# Side-chain replacements in a nanobody against a DUF4309 protein

Target, a DUF4309 domain-containing protein from Bacillaceae: MKMKQRLSKAAAAATITGIAAFGFAPVAQFDTPAHAATSQETNSQSQTAVKNINEIYNAAVKGEVPRLTADFKIGKTLRQDVRNQFGPPPEGSSNNFDYYHAEMGHPGYAFGYDQNNVVNEIRYFGTNVERQTNLGSITQANLKKELGQPNFTGKVKGDGTTQTKYTYHAGAYDLEFIFDDTKTLNHVNLVEKP

Starting binder, a 123-residue nanobody: AVQLQASGGGFVQPGGSLRLSCAASGFTVSKYNIGWFRQAPGKEREFVSAIGYVVTGTYYADSVKGRFTISRDNSKNTVYLQMNSLRAEDTATYYCAAGKYFAVSSAESYDYWGQGTQVTVSS

Here is the predicted structure of the unmutated complex.
């Protein structure tokens, strides 16, 4: 059994995050789960959420996101290395980000880069085929139940909505959970701690 | 030298089972996508199954989902394809391949190919 989160003692005080918010706008082709779940949580949803939250968090402690090869390292991997294995990004990628949309059988990812084209952020969007069994299972409430209070909280303006960001420390990294409207998880960002 | 050796083909009746093996030498299978493709006479090569490295997980063509299971044994540097509930239309030469491109269902994503092993399903 995977070890439970060792960082469940996250600070109780909610704080406004100081992390610069770039690229919070959803990738144009990713489905958002912003309104999918009812407020009512079932036993099946709770079990699915616990599994998915722990998968994301346990990967983040290692500097990873779910299902992505461990060869990609924040602070070391170059943009060209990403493109060699993922190909050129679809139209709509920005100067600082390459977006690779979910396809049948694999999740969506985005890679953010510093001015030297070194990966400084990895985003995980989950799969769009099984959203309710993936990121759509995660709510603000069940995330806090599993991981405790976030180390930082913030609001960001998304595509026509206000997004909520919950930041958890995860080893040498910060893991940011992005919620479109307070219902279900849209995506996560993995960054080095400041 | 990098080599893949596919084996385990044979003759089987409909509803039977076979297990194919893809043994690698010269590289570590857990560091590559490993895919199975098949080609029947007069038909194009088609994707069957893969076990992913770049994006981890198991992948199946719709025609084999629920009947075939791919697995990897790192200690033997070998990938297996367990084929159950075999049908006449599964008759083909089966090839395994290794690559590092994220897309697993396209033959163009694979750099190294093994020789084929014949699977024949008939009464």
């Amino acid at each position: 059994m995977k070890m439970k989160q060792r960082l469940s003692k996250a600070a109780a005080a909610a704080t406004i995050t100081g992390i610069a918010a770039f690229g919070f706008a959803p990738v144009a082709q990713f489905d958002t789960p912003a309104h999918a779940a009812t407020s009512q949580e079932t036993n099946s949803q709770s079990q699915t959420a616990v599994k998915n939250i722990n998968e994301i968090y346990n990967a983040a402690v290692k500097g990873e996101v779910p299902r992505l090869t461990a060869d990609f390292k924040i602070g070391k991997t170059l943009r060209q290395d990403v493109r060699n294995q993922f190909g050129p990004p679809p139209e709509g990628s920005s100067n600082n980000f390459d977006y690779y949309h979910a396809e049948m059988g694999h999740p969506g990812y985005a890679f953010g880069y510093d001015q030297n084209n070194v990966v400084n952020e990895i985003r995980y969007f989950g799969t769009n085929v099984e959203r309710q069994t993936n990121l759509g299972s995660i709510t603000q409430a069940n995330l806090k139940k599993e991981l405790g209070q976030p180390n930082f909280t913030g609001k960001v303006k998304g595509d026509g909505t206000t997004q909520t960001k919950y930041t958890y420390h995860a080893g040498a990294y910060d893991l940011e959970f992005i919620f479109d409207d307070t219902k279900t998880l849209n995506h996560v960002n993995l960054v080095e701690k400041p | 030298a990098v080599q893949l050796q596919a084996s385990g083909g044979g003759f089987v009746q409909p509803g039977g089972s076979l297990r194919l093996s893809c043994a690698a030498s010269g590289f570590t299978v857990s560091k590559y996508n490993i895919g199975w493709f098949r080609q029947a006479p007069g038909k194009e090569r088609e994707f069957v199954s893969a076990i992913g490295y770049v994006v981890t997980g198991t992948y199946y063509a719709d025609s084999v989902k629920g009947r075939f299971t791919i697995s990897r044994d790192n200690s033997k540097n070998t990938v297996y394809l367990q084929m159950n509930s075999l049908r006449a239309e599964d008759t083909a030469t089966y090839y395994c391949a290794a690559g590092k491109y994220f897309a697993v269902s396209s033959a163009e994503s694979y750099d190294y190919w093994g020789q084929g092993t014949q699977v024949t399903v008939s009464s």

The starting site comprised target loop residues Arg67, Thr69, Asp71, Gly87 and His106, helix residues Gln85 and Phe86, and strand residue Tyr109. The nanobody met them with its CDR2 and CDR3 loops. Numbering is sequential along each chain and follows no antibody scheme.

All structures and binding effects were computed, not measured. Each round made one replacement in the parent sequence, the best binder design up to that point.

## Round 1: Tyr53→Lys

Tyr53 in CDR2 hydrogen-bonded to target Thr69 and Asp71 and rested against Thr69. Lysine, compared with the parent sequence, was predicted to reduce affinity greatly. No reliable binding pose emerged. A flexible cation apparently could not stand in for the phenol ring, even near an aspartate.

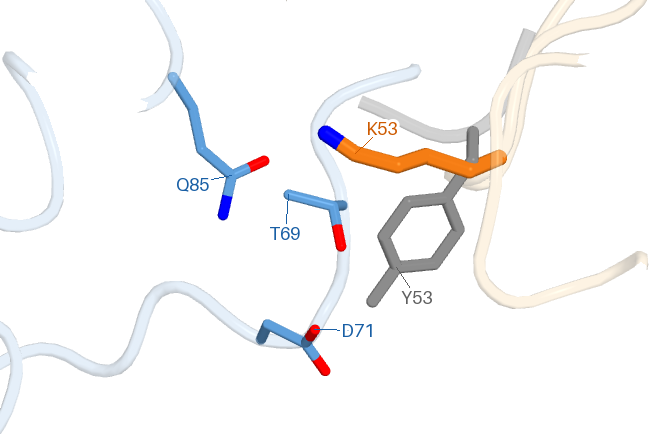
Tyr53→Lys overlaid on the parent's pose, with the old side chain gray, the new one orange, and target Thr69, Asp71 and Gln85 blue. These views use one predicted model apiece and draw its polar contacts as dashes; the description keeps to bonds found in a majority of the models.

## Round 2: Phe102→Asn

Phe102 in CDR3 lay against target Gln85, Phe86 and His106 and shared a backbone hydrogen bond with Gln85. Following the replacement, the modelled complex was far less stable. The binder could not be placed with confidence, perhaps because a small amide offered too little nonpolar surface.

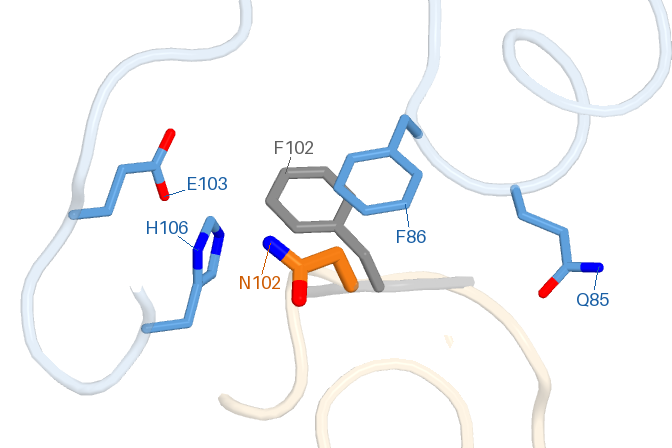
Phe102→Asn overlaid on the parent's pose, with target Gln85, Phe86 and His106.

## Round 3: Tyr53→Leu

Leucine replaced the tyrosine that bonded to target Thr69 and Asp71. In the parent sequence, it loosened predicted binding severely and left the pose uncertain. Together with the lysine result, this suggested a need for the ring, its hydroxyl or both.

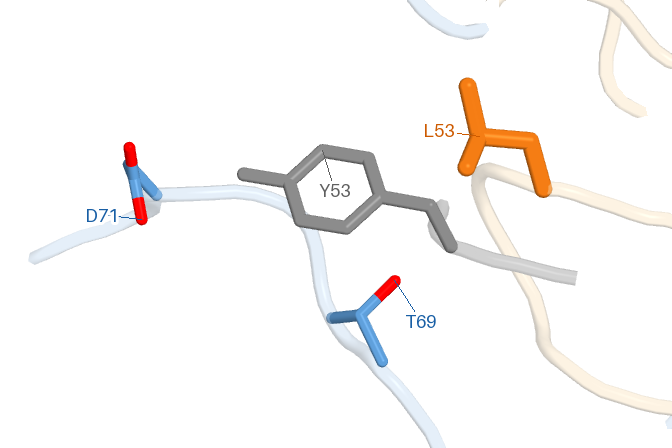
Tyr53→Leu beside target Thr69 and Asp71.

## Round 4: Val54→Tyr

Val54 in CDR2 paired its backbone with that of target Thr69 and touched Gln85 and Phe86. What tyrosine did to computed binding was weaken it drastically. No dependable pose was found; the ring may have been too bulky for the space beside the helix.

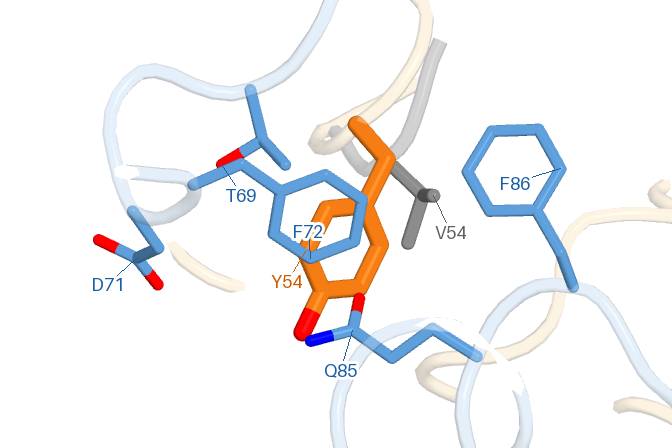
Val54→Tyr overlaid on the parent's pose, with target Thr69, Gln85 and Phe86.

## Round 5: Thr56→Leu

Thr56 in CDR2 leaned on target Arg67 and hydrogen-bonded to it through both backbone and hydroxyl. In silico, the leucine variant's affinity improved over the parent sequence, and it was carried forward.

Leu56 kept the backbone bonds and settled against target Thr69 as the pose shifted. Binder Phe47, in the framework, reached target Met104, and the backbones of binder Tyr53 and Val54 gained hydrogen bonds to Thr69. Tyr53 gave up its side-chain bonds, and Val54 left target Gln85. The new packing and backbone bonds probably outweighed these losses.

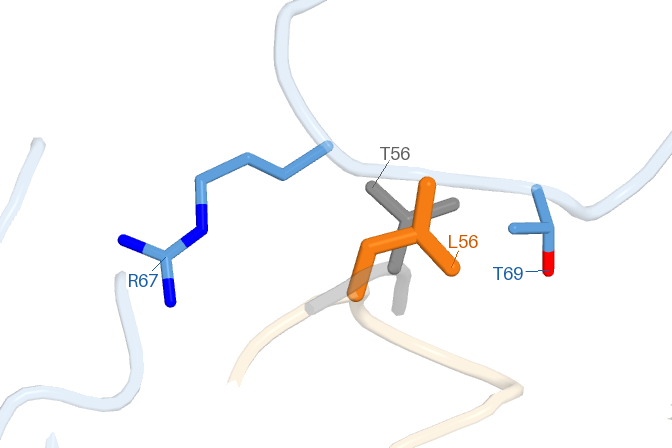
Thr56→Leu beside target Arg67 and Thr69.

## Round 6: Ser105→Asn

Ser105 in CDR3 hydrogen-bonded to target Glu103 and touched Met104. With the parent sequence as the baseline, asparagine sharply lowered predicted affinity. Only the Met104 contact survived, suggesting that the longer amide could not meet the carboxylate as the short hydroxyl had.

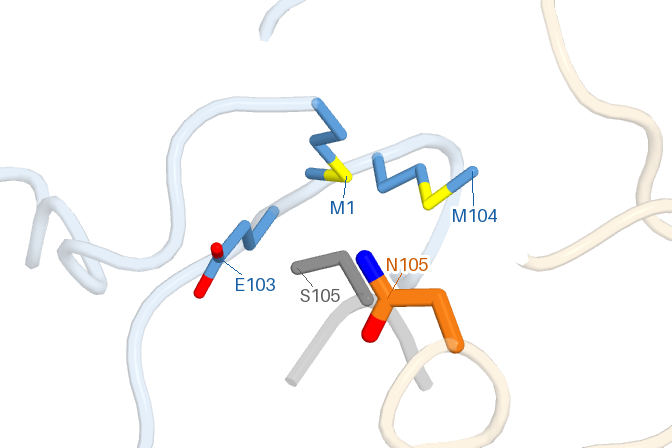
Ser105→Asn beside target Glu103 and Met104.

## Round 7: Phe102→Ile

Binder Phe102 now sat among target Phe86, Tyr100, His106 and Tyr109, its backbone bonded to Phe86 and His106. Isoleucine was predicted to reduce affinity far below that of the parent sequence. The pose moved, Ile102 missed both tyrosines, and CDR2 lost hydrogen bonds from its backbone to target Thr69. A short, branched chain seemed unable to span this aromatic cluster.

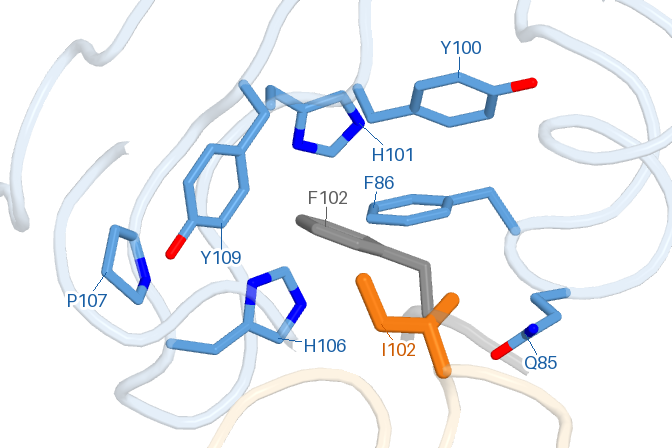
Phe102→Ile among target Phe86, Tyr100, His106 and Tyr109.

## Round 8: Tyr101→Arg

Tyr101 in CDR3 covered target Phe86 and Gly87. Following the replacement, the modelled complex was more stable, and Arg101 joined Leu56 in the parent sequence. Arginine still touched Phe86 and added a hydrogen bond to the backbone of target Asn84. Its long stem plausibly preserved packing while its tip supplied a donor.

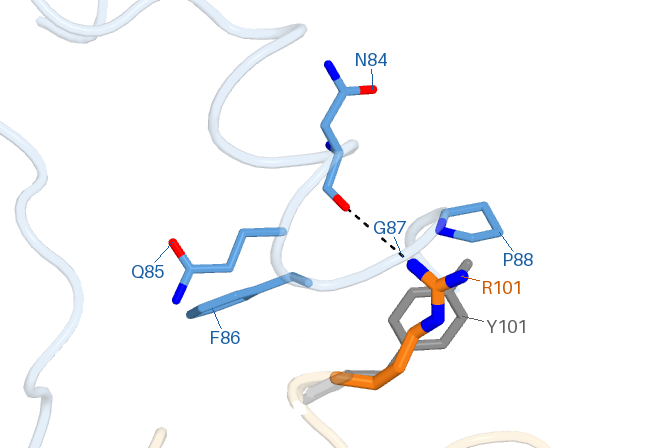
Tyr101→Arg beside target Asn84, Phe86 and Gly87.

## Round 9: Phe102→Leu

Leucine replaced the ring that contacted target Phe86, Tyr100, His106 and Tyr109. Built into the parent sequence, it greatly loosened predicted binding. Leu102 lost Tyr109 and the backbone bond to Phe86, while binder Val104 slipped off target His106. Hydrophobicity alone appeared insufficient here.

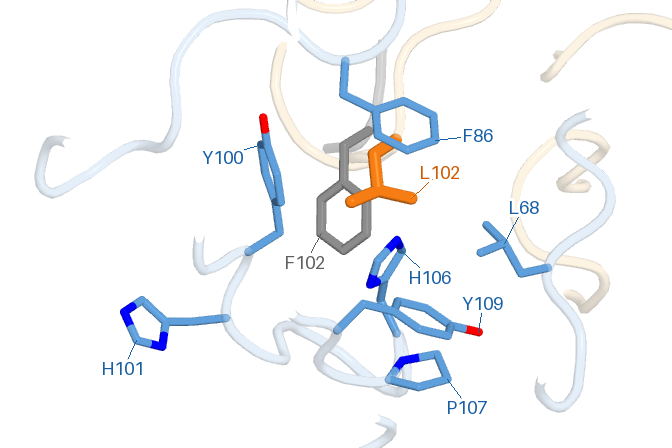
Phe102→Leu among target Phe86, Tyr100, His106 and Tyr109.

## Round 10: Lys100→Leu

Lys100 in CDR3 only grazed target Gln85. What leucine did to computed binding was leave it about as it was, so lysine stayed. Leu100 made the same marginal contact, suggesting that neither side chain contributed much to the interface.

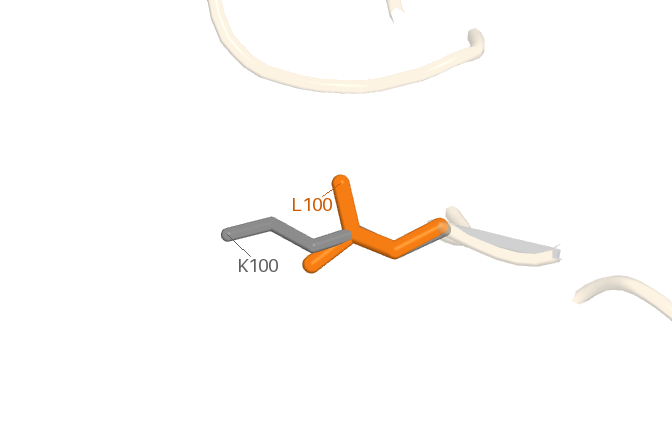
Lys100→Leu, with no target residue near enough to draw.

## Round 11: Tyr59→Ser

Tyr59 in CDR2 hydrogen-bonded to target Arg67 and lay across Gly105 and His106. In silico, the serine variant's affinity declined relative to the parent sequence. Ser59 instead touched target Met104 and bonded to its backbone, while the backbones of binder Val104 and Ser105 gained bonds to target Glu103. These probably compensated only in part.

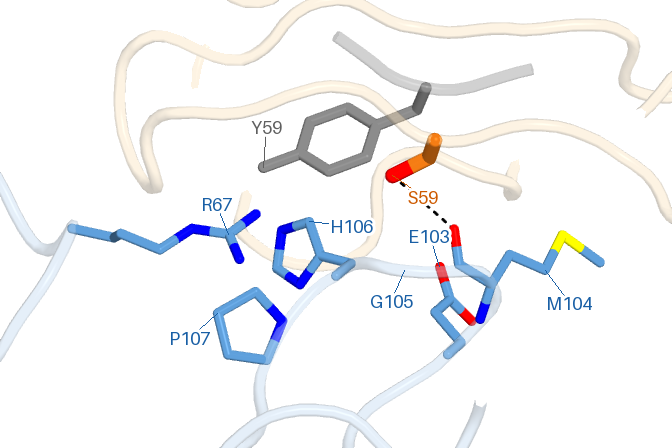
Tyr59→Ser beside target Arg67, Met104, Gly105 and His106.

## Round 12: Tyr59→Leu

The same tyrosine, bridging target Arg67 and the His106 loop, became leucine. Against the parent sequence baseline, this lowered predicted affinity steeply. Leu59 touched target Met104 and His106 without bonding to Arg67, and binder Phe102 lost its backbone bond to His106. Serine's milder penalty hinted that hydrogen bonding mattered more here than nonpolar bulk.

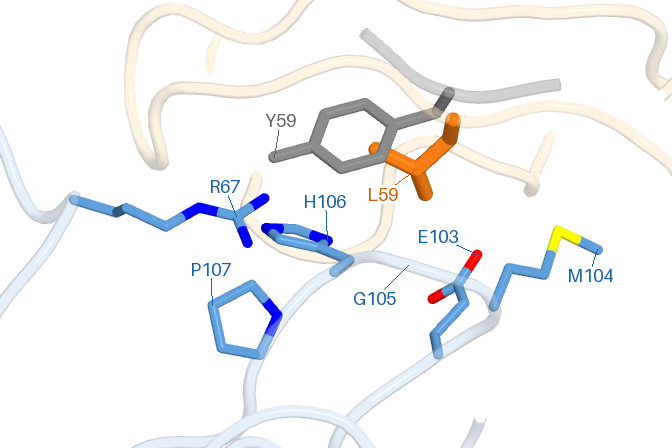
Tyr59→Leu beside target Arg67, Met104 and His106.

## Round 13: Phe102→Ile

Isoleucine again replaced the ring in the target's aromatic cluster, this time next to binder Arg101. Compared with the parent sequence, it was predicted to reduce affinity greatly. Ile102 reached target Phe86, Tyr100 and His106 but lost Tyr109 and the backbone bond to Phe86. Like leucine, it probably lacked the ring's reach and flat face.

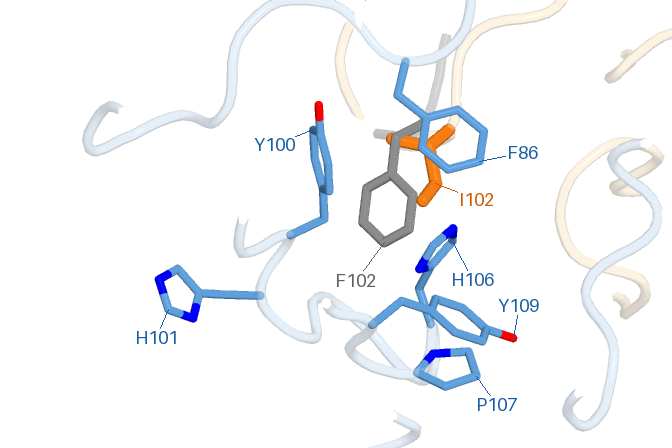
Phe102→Ile with target Phe86, Tyr100, His106 and Tyr109.

## Round 14: Phe102→Asn

Asparagine was retried in the same cluster, now with binder Leu56 and Arg101 present. Following the replacement, the modelled complex was much less stable. Asn102 hydrogen-bonded to target His106 but lost Tyr100 and Tyr109, and its backbone switched from Phe86 to Gln85. CDR2 contacts around target Thr69 also rearranged. The polar bond apparently could not repay the lost aromatic packing.

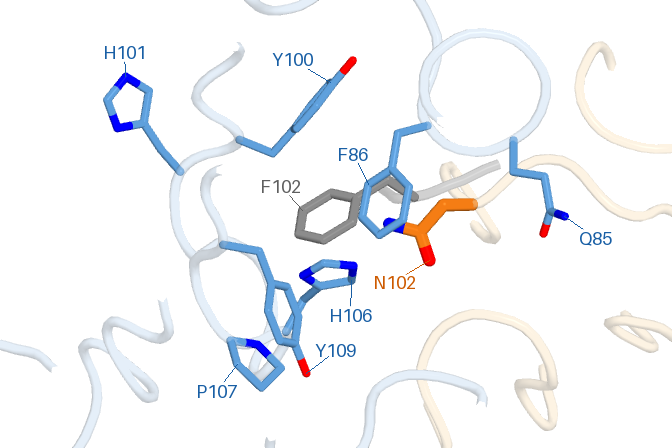
Phe102→Asn with target Gln85, Phe86, Tyr100, His106 and Tyr109.

## Round 15: Val55→Met

Val55 in CDR2 nestled against target His106, Pro107 and Tyr109. Introduced into the parent sequence, methionine loosened predicted binding drastically. With no trustworthy pose, the cause remained unclear, though the longer chain may have overfilled a snug space.

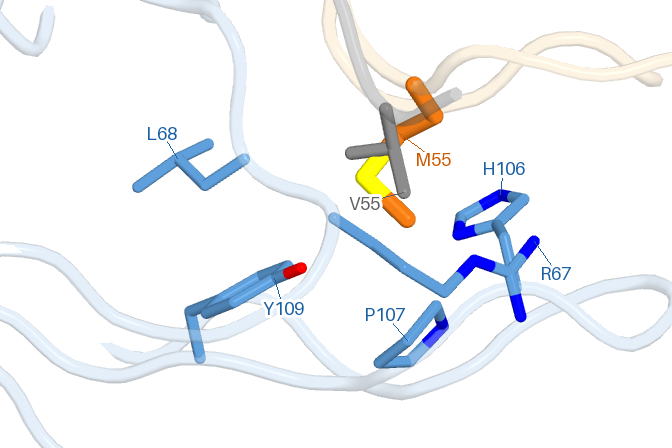
Val55→Met beside target His106, Pro107 and Tyr109.

## Round 16: Leu56→Gly

Binder Leu56 rested on target Arg67 and Thr69, its backbone bonded to Arg67. What glycine did to computed binding was weaken it severely. The pose became uncertain. Removing the side chain likely cost packing and made the bonded backbone more flexible.

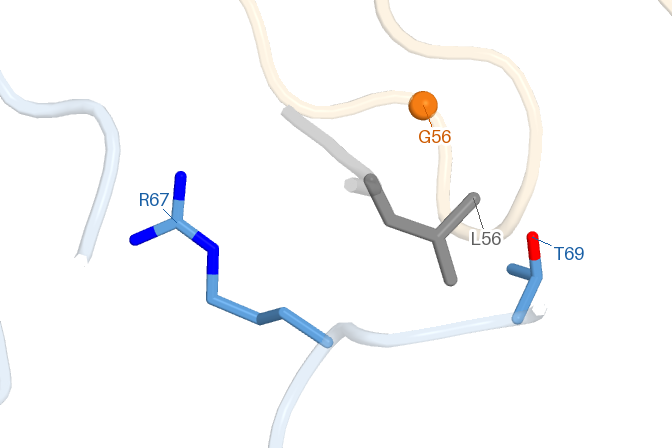
Leu56→Gly overlaid on the parent's pose, with target Arg67 and Thr69.

## Round 17: Val104→Ser

Val104 in CDR3 pressed against target His106. In silico, the serine variant's affinity fell far below that of the parent sequence. Ser104 made no lasting contact, and binder Leu56 lost target Thr69, although binder Tyr53 regained its bond to Asp71. Nonpolar cover for His106 seemed important.

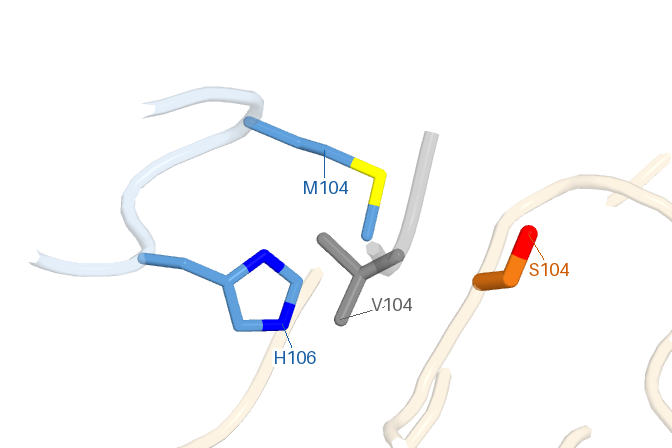
Val104→Ser beside target Met104 and His106.

## Round 18: Ala103→Phe

Ala103 in CDR3 had no consistent contact with the target. With the parent sequence as the baseline, phenylalanine raised predicted affinity and was kept. Its ring reached target Pro90, Tyr100 and His101, probably covering surface beyond alanine's reach. A salt bridge also appeared between binder framework Lys65 and target Glu130.

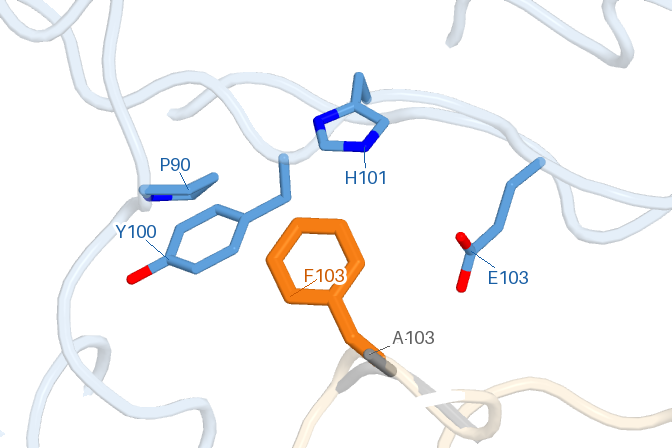
Ala103→Phe beside target Pro90, Tyr100 and His101.

## Thr56→Leu + Tyr101→Arg + Ala103→Phe

The best design of the series combined these three replacements: AVQLQASGGGFVQPGGSLRLSCAASGFTVSKYNIGWFRQAPGKEREFVSAIGYVVLGTYYADSVKGRFTISRDNSKNTVYLQMNSLRAEDTATYYCAAGKRFFVSSAESYDYWGQGTQVTVSS

Its predicted binding was far better than that of the start, and its interface was modelled with confidence. Binder Arg101 still touched target Phe86, but its bond to Asn84 was absent, leaving that explanation for its benefit tentative.

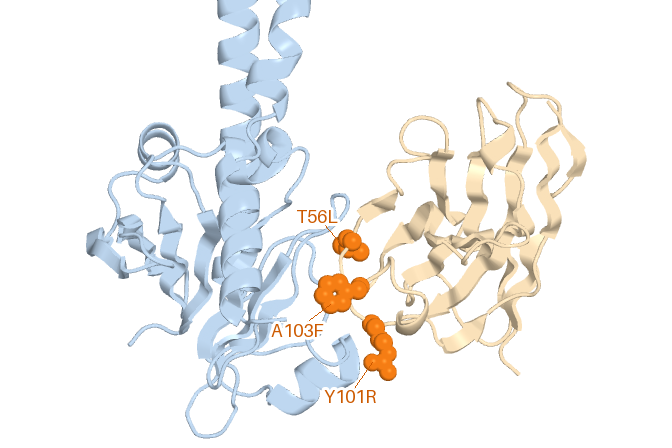
The whole final complex, target pale blue and binder pale orange, with the Leu56, Arg101 and Phe103 side chains as orange spheres.

## What this target wants from a binder

In CDR3, the predictions favored phenylalanine at 102, among target Phe86, Tyr100, His106 and Tyr109, and another at 103, extending to target Pro90 and His101. Around these rings they preferred arginine at 101, nonpolar valine at 104 against target His106, and serine's short hydroxyl at 105 for target Glu103. Binder position 100 accepted lysine or leucine.

In CDR2, they favored backbone hydrogen bonds to target Arg67 and Thr69, supported by tyrosine at 53, compact valines at 54 and 55, and leucine at 56. Tyrosine at 59 offered both a ring for the target's His106 loop and a hydroxyl for Arg67.

The predictions argued against non-aromatic residues at binder positions 53, 59 and 102, larger side chains at 54, 55 and 105, glycine at 56, and a small polar residue at 104. Added nonpolar bulk was favored at 56 and 103, where it found more target surface while the backbone pairing held.